The target is a P-loop NTPase domain-containing protein from the Rhizobium/Agrobacterium group.

Target sequence: MTPLIIAFLGISGVGKSTFLRDSARTMSFQHLTAGYLIGQARDAEIAHDYLRLQNISDNQDLLVKGFQIRRDAGAACVVLDGHAVIDGASGLEMIDVDIFRRLGVNAVAHLEADPQQIFANREGDGSRARPVRSADELREHQNLSLARSMAIAREMTIPFARLQAGETEAFALVVQNIADSNDQLCGRR

Starting nanobody, numbered sequentially along the chain: QVQLQESGGGLVQAGGSLRLSCATSTHISSFQMAAWFRQAPGKEREFVAVLEVLTDSTDYANSVKNRFTISRDNAKNTVYLQMNSLKPEDTAVYYCAASLVWRPDYSKPYFHNWGQGTQVTVSS

Modelled complex:
Amino acid sequence: MTPLIIAFLGISGVGKSTFLRDSARTMSFQHLTAGYLIGQARDAEIAHDYLRLQNISDNQDLLVKGFQIRRDAGAACVVLDGHAVIDGASGLEMIDVDIFRRLGVNAVAHLEADPQQIFANREGDGSRARPVRSADELREHQNLSLARSMAIAREMTIPFARLQAGETEAFALVVQNIADSNDQLCGRR
Amino acid sequence: QVQLQESGGGLVQAGGSLRLSCATSTHISSFQMAAWFRQAPGKEREFVAVLEVLTDSTDYANSVKNRFTISRDNAKNTVYLQMNSLKPEDTAVYYCAASLVWRPDYSKPYFHNWGQGTQVTVSS
């Protein structure tokens, strides 16, 4: 059986970590973030080849390497916590579909929240160096993230689901629906 | 638990029109797909029409193309099936269905929410 590997997407501040922590109370899955995986791969490269510090791979290559290192071979379900768009200093950057193919992603879920709540979440973390965005700008960024996430799923011909903050029961149903049709073990407890 | 409730079925003469409604107990935007299926006596349930909620993209069974139209009204939390140029072979129980999951292949019923059905009878 092929494991279920879900790209769990949403803009920064939407509450993905809280959502997945709450989901884990009733679901079984390995939760991995892009930042964690990149960090693991970077540490592994340093440990194996000192001179390779001068030739560090780009973040996409590091992400794929980190996943290979940290993917729990016994997990029937993996949730990859990441982004379809990144809000950089020079504007929004759309994430290439190829990274999701290389990770073996076979389902996409997009988390949404009230833009005012996203604004409040981001405002409460003043220690991070990131662009200041209004609630209206965050609404537009979230709409683009949703559209990009759906486009990725369509291009890869894989299932897609849309979730609101707090809808952890709906996420469980989504995972069960996908697992049942694909004869996968993900979502079982 | 989401509930789907069909209405608008009845008896109609061949060549006539009928509009089915499917009221949902939650916002339509919670679903990725809404669909109509039908089942005639002695036959298996068959696909009629589907709507992708995010894009409003639609698709139809060949037997109903250009005669039937699926649509939605978000304010009323309702999905519609407009049926024109009805034929006796359109006689069936019509079922509304919805899914939280978008999928690229509509040929199999991956839907996890179903209505109880409404009878449409087309007399010659």

All structures and effects on binding described here are computed estimates, presumably reasonable but never measured.

The first variant changes the nanobody at Q32M in CDR1, E52D in CDR2, and L100P and P104F in CDR3, and the modelled interface deteriorates severely. Originally, Q32 rests against the target's F160 and R162, E52 forms a salt bridge with its R154, and L100 and P104 touch its V174 and T157, respectively. The variant cannot be placed reliably on the target, so no single change can be blamed.

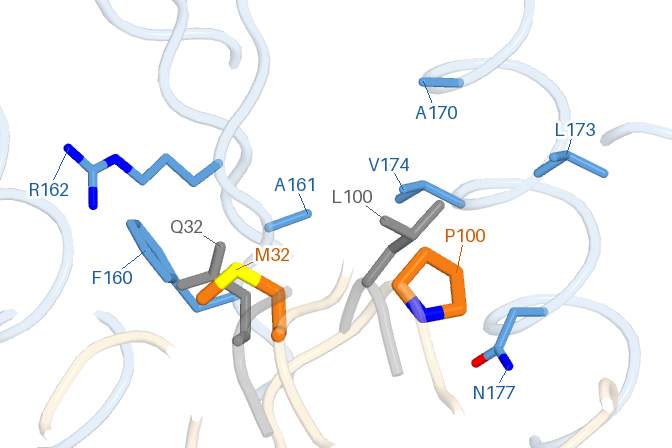
L100P and Q32M near target F160, R162 and V174, with old side chains gray, new ones orange and target residues blue. The close-ups each come from a single predicted structure, whose polar contacts are dashed; some don't hold up in repeat predictions, and the text doesn't count them.

T55S in CDR2 with R103Y in CDR3 is predicted to be harmless, though no gain. Serine, like threonine, only grazes target R154. Tyrosine keeps the arginine's hydrogen bonds to target S181 and the N177 backbone, loses the one to the N177 side chain, and lays its ring against P159. The new nonpolar contact may offset the polar loss. The starting nanobody remains the best design so far.

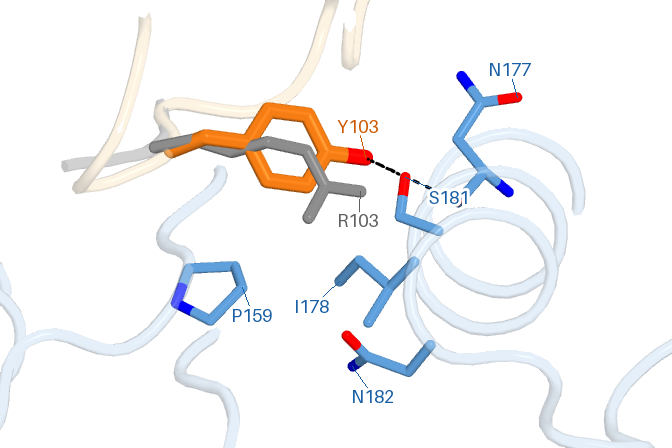
R103Y beside target P159, N177 and S181.

With R103N and P104G, predicted affinity decreases sharply, and no reliable binding geometry emerges. Asparagine may be too short to replace the arginine's bonds to target N177 and S181, while glycine removes the proline that touches target T157 and probably stiffens CDR3.

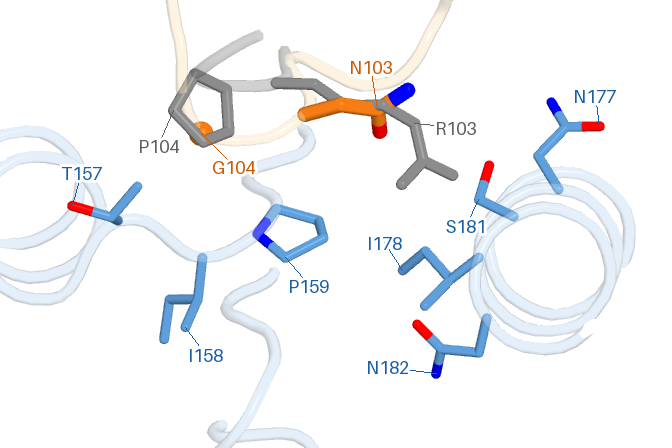
R103N and P104G near target T157, N177 and S181.

The combination E52Q, V101I and R103K is predicted to be very harmful. Glutamine reduces the salt bridge with target R154 to a hydrogen bond. Isoleucine keeps the valine's contacts with target V174 and I178 but not those with P159 and N177. Lysine lies against target P159 without any of the arginine's hydrogen bonds, so conserving charge does not conserve the interaction.

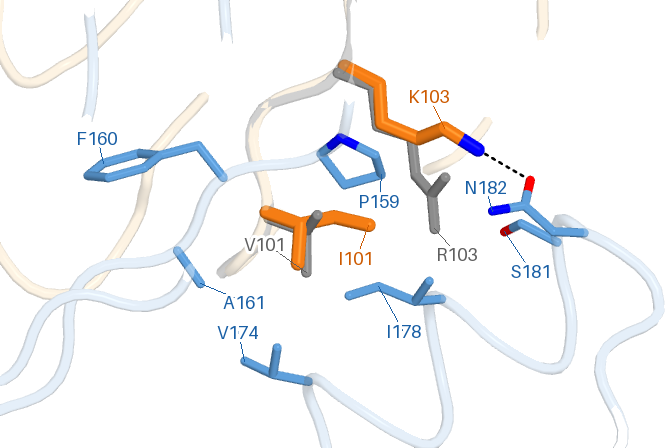
V101I and R103K near target P159, V174, I178 and S181.

The modelled interface also deteriorates greatly under S29Q, L54T and W102Y. CDR1 position 29 loses its faint contact with target R162, and threonine at 54 reaches target M150 but no longer L146. Tyrosine preserves the tryptophan's contacts with target R154 and F160, including the backbone hydrogen bond to F160, but loses M150. It adds a hydrogen bond to R154, which perhaps cannot repay the reduced hydrophobic cover.

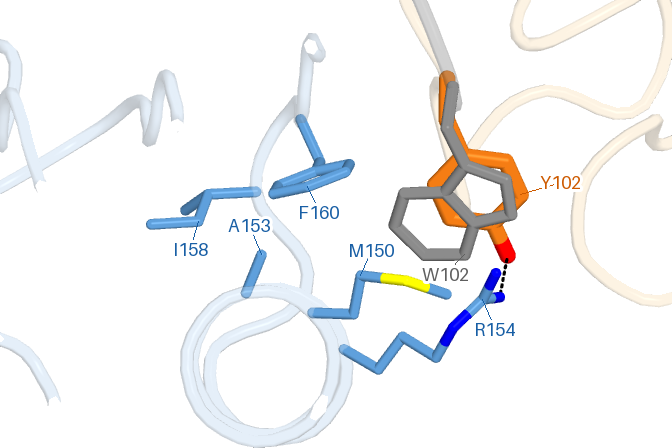
W102Y among target M150, R154 and F160.

Four CDR3 changes, R103Q, P104T, Y110N and H112L, bring a large decrease in predicted affinity. The original residues at 103, 110 and 112 all hydrogen-bond to target N177, so much of that network is altered at once. No dependable model of the complex results, leaving the individual effects unknown.

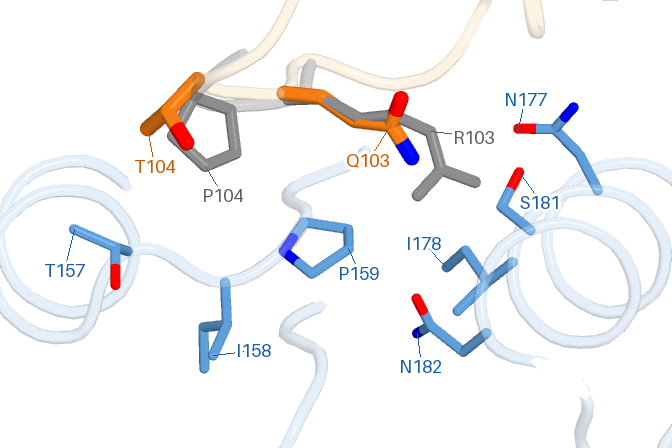
R103Q and P104T near target T157, N177 and S181.

Pairing L100F with R103G is predicted to be strongly harmful. Phenylalanine touches target L173 instead of V174, and glycine, having no side chain, gives up the hold on target N177 and S181. The nanobody's P109 gains a backbone hydrogen bond to S181 and its Y110 reaches target P159, suggesting that the loop rearranges without making good the loss.

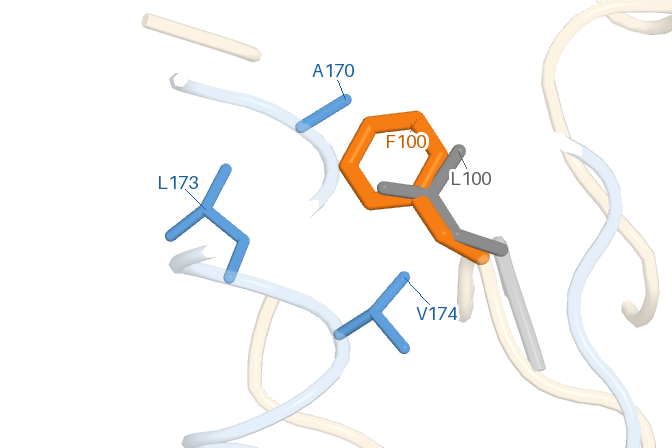
L100F beside target A170, L173 and V174.

When W102F, R103N and Y110H are combined, the modelled interface deteriorates drastically, and the nanobody's position becomes uncertain. All three side chains shrink, plausibly weakening both the contact with target M150, R154 and F160 and the attachment around N177 and S181.

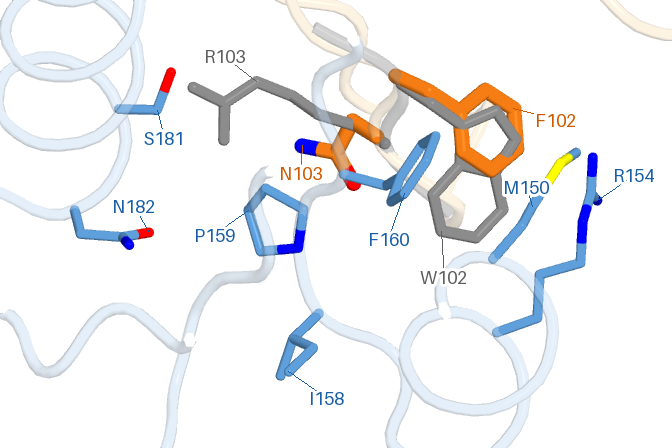
W102F and R103N near target M150, R154, F160 and S181.

Predicted affinity decreases steeply with L54H and W102S, again without a trustworthy complex. Both original residues cover target M150, and polar replacements probably suit this hydrophobic patch poorly. Serine in particular could fill little of the tryptophan's space.

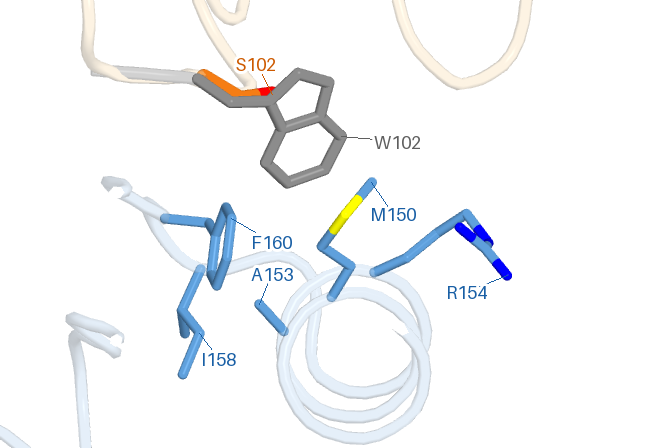
W102S beside target M150, R154 and F160.

The variant carrying L54I, V101L, P104S and Y110W is predicted to be harmful, though less severely. Isoleucine trades target L146 for R162, leucine loses P159, and serine and tryptophan merely brush T157 and S181, respectively. The nanobody's unchanged R103 also loses its bonds to target N177, so even conservative changes may unsettle neighbouring residues. The starting design still stands.

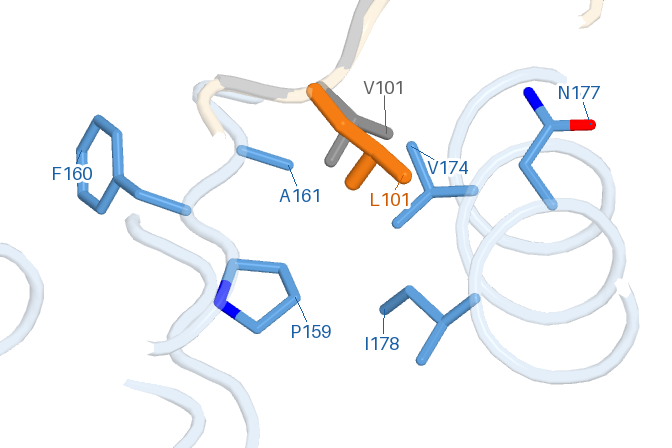
V101L among target P159, V174, N177 and I178.

With Q32E and T55E, the modelled interface improves. Glutamate at 32 keeps the glutamine's contacts along the target strand, extends them to A161, and adds both a salt bridge to R162 and a hydrogen bond to its backbone. Glutamate at 55 turns a marginal contact with target R154 into a salt bridge. Charge complementarity with these arginines is the likely reason, though the contributions cannot be separated. Both changes are carried forward as the best design so far.

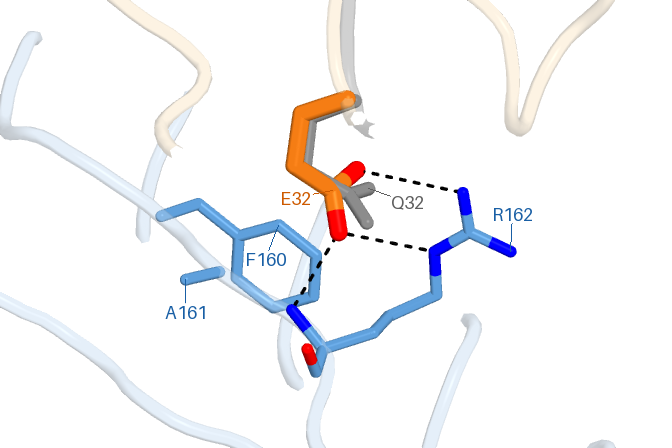
Q32E beside target F160, A161 and R162.

Adding L100R, R103Y and P109G increases predicted affinity further. Leucine at 100, which by now lies against target A170 and L173, gives way to an arginine that forms a salt bridge with target E167 and a hydrogen bond to the R162 backbone. Tyrosine at 103 rests on target P159 and S181 and keeps the bond to the N177 backbone. Position 109 has no lasting target contact before or after. Since R103Y appeared earlier in a neutral variant, the new arginine is a plausible but unisolated source of the gain. All three changes are kept.

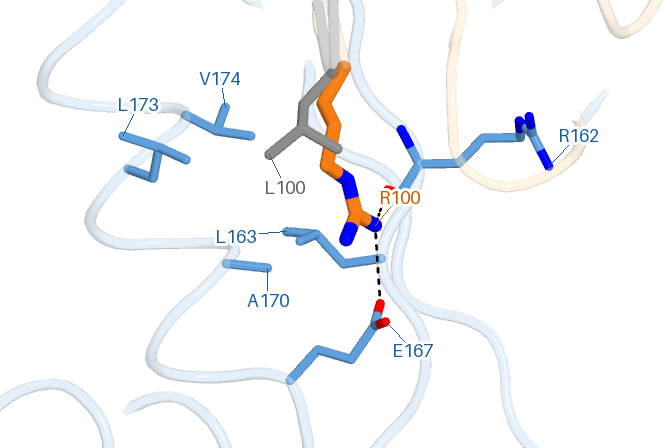
L100R near target R162, E167, A170 and L173.

On this background, E52D, R100G and H112F are predicted to be highly harmful, and the complex can no longer be modelled with confidence. Glycine cannot bridge to target E167, aspartate shortens the reach toward R154, and phenylalanine replaces a polar ring lying against N177. Any of these could contribute, and none is retained.

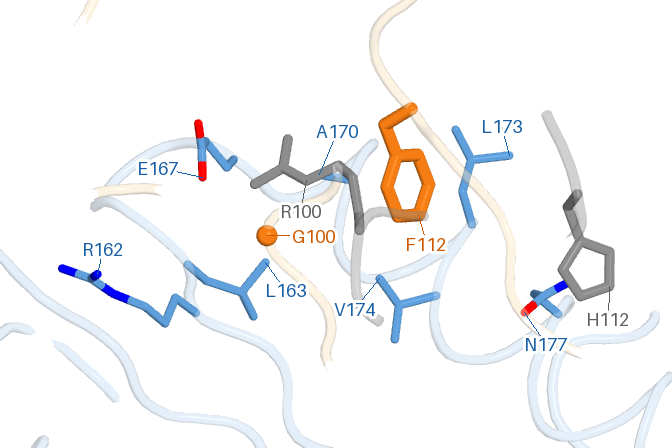
R100G and H112F near target R162, E167 and N177.

The modelled interface improves with E55Y, V101I, S107R and Y110N. Asparagine at 110 hydrogen-bonds to target S181, where the tyrosine had ceased to make steady contact. Isoleucine at 101 meets target V174 and I178 as valine did, and 107 stays clear of the target. Tyrosine at 55 surrenders the R154 salt bridge and only skims target N143, L146 and A147. The nanobody's W102 regains target M150, lost when R100 arrived, while its Y103 loses the bond to N177. These mixed shifts explain the gain only partly. The variant becomes the best design so far, although V101I and Y110N each appeared earlier in unfavourable combinations.

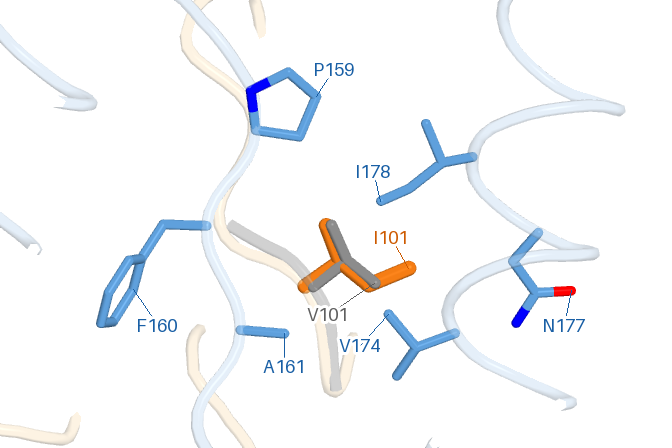
V101I beside target V174, N177 and I178.

Predicted affinity decreases with E52D, L54W, Y55G and Y103I. Aspartate preserves the salt bridge to target R154, but tryptophan at 54 keeps only R162 and loses L146. Glycine at 55 and isoleucine at 103 make no stable contact, the latter abandoning target P159 and S181. The nanobody's W102 also loses target M150, and its N110 the bond to S181. Thinner contact on both sides of the site probably accounts for the decline, and the changes are discarded.

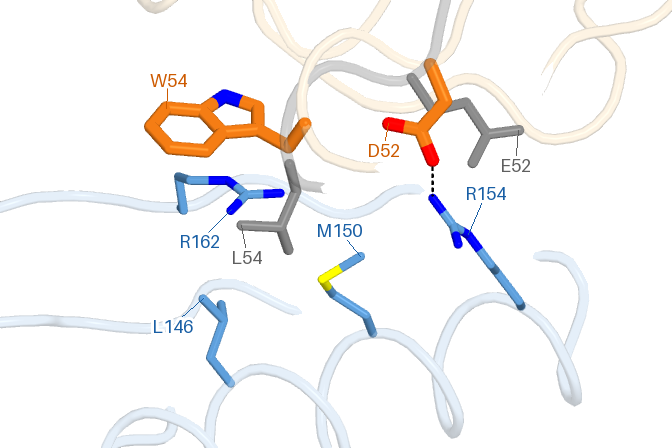
L54W and E52D near target L146, M150, R154 and R162.

The best design overall is therefore the fourteenth variant, which differs from the start by Q32E, T55Y, L100R, V101I, R103Y, S107R, P109G and Y110N. Its interface is modelled with confidence, and its predicted affinity is greatly increased.

Final nanobody: QVQLQESGGGLVQAGGSLRLSCATSTHISSFEMAAWFRQAPGKEREFVAVLEVLYDSTDYANSVKNRFTISRDNAKNTVYLQMNSLKPEDTAVYYCAASRIWYPDYRKGNFHNWGQGTQVTVSS

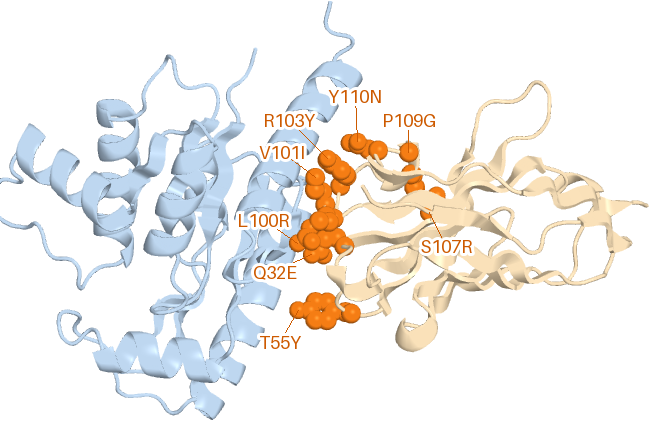
The whole final complex, with the target pale blue, the nanobody pale orange and side chains that differ from the start as orange spheres.

For this target, the predictions favor a hydrophobic core bordered by matched charges. At the centre, the binder's W102 covers target M150, R154 and F160 and pairs with the F160 backbone. Around it, they favor leucine at 54 against target L146, valine or isoleucine at 101 against V174 and I178, and proline at 104 against the T157 to P159 loop. The preferred charges are glutamates at 32 and 52, facing target R162 and R154, and arginine at 100, facing E167. Near target N177 and S181, the favored residues are tyrosine or arginine at 103, a hydrogen-bonding side chain such as asparagine at 110, and histidine at 112. Position 55 accepts varied chemistry.

The predictions argue against shrinking W102, putting small or aliphatic residues at 103, and replacing E52, L54 or P104. Every variant that did so fared worse, although each carried several changes, so these cautions rest on recurring patterns and not on isolated tests.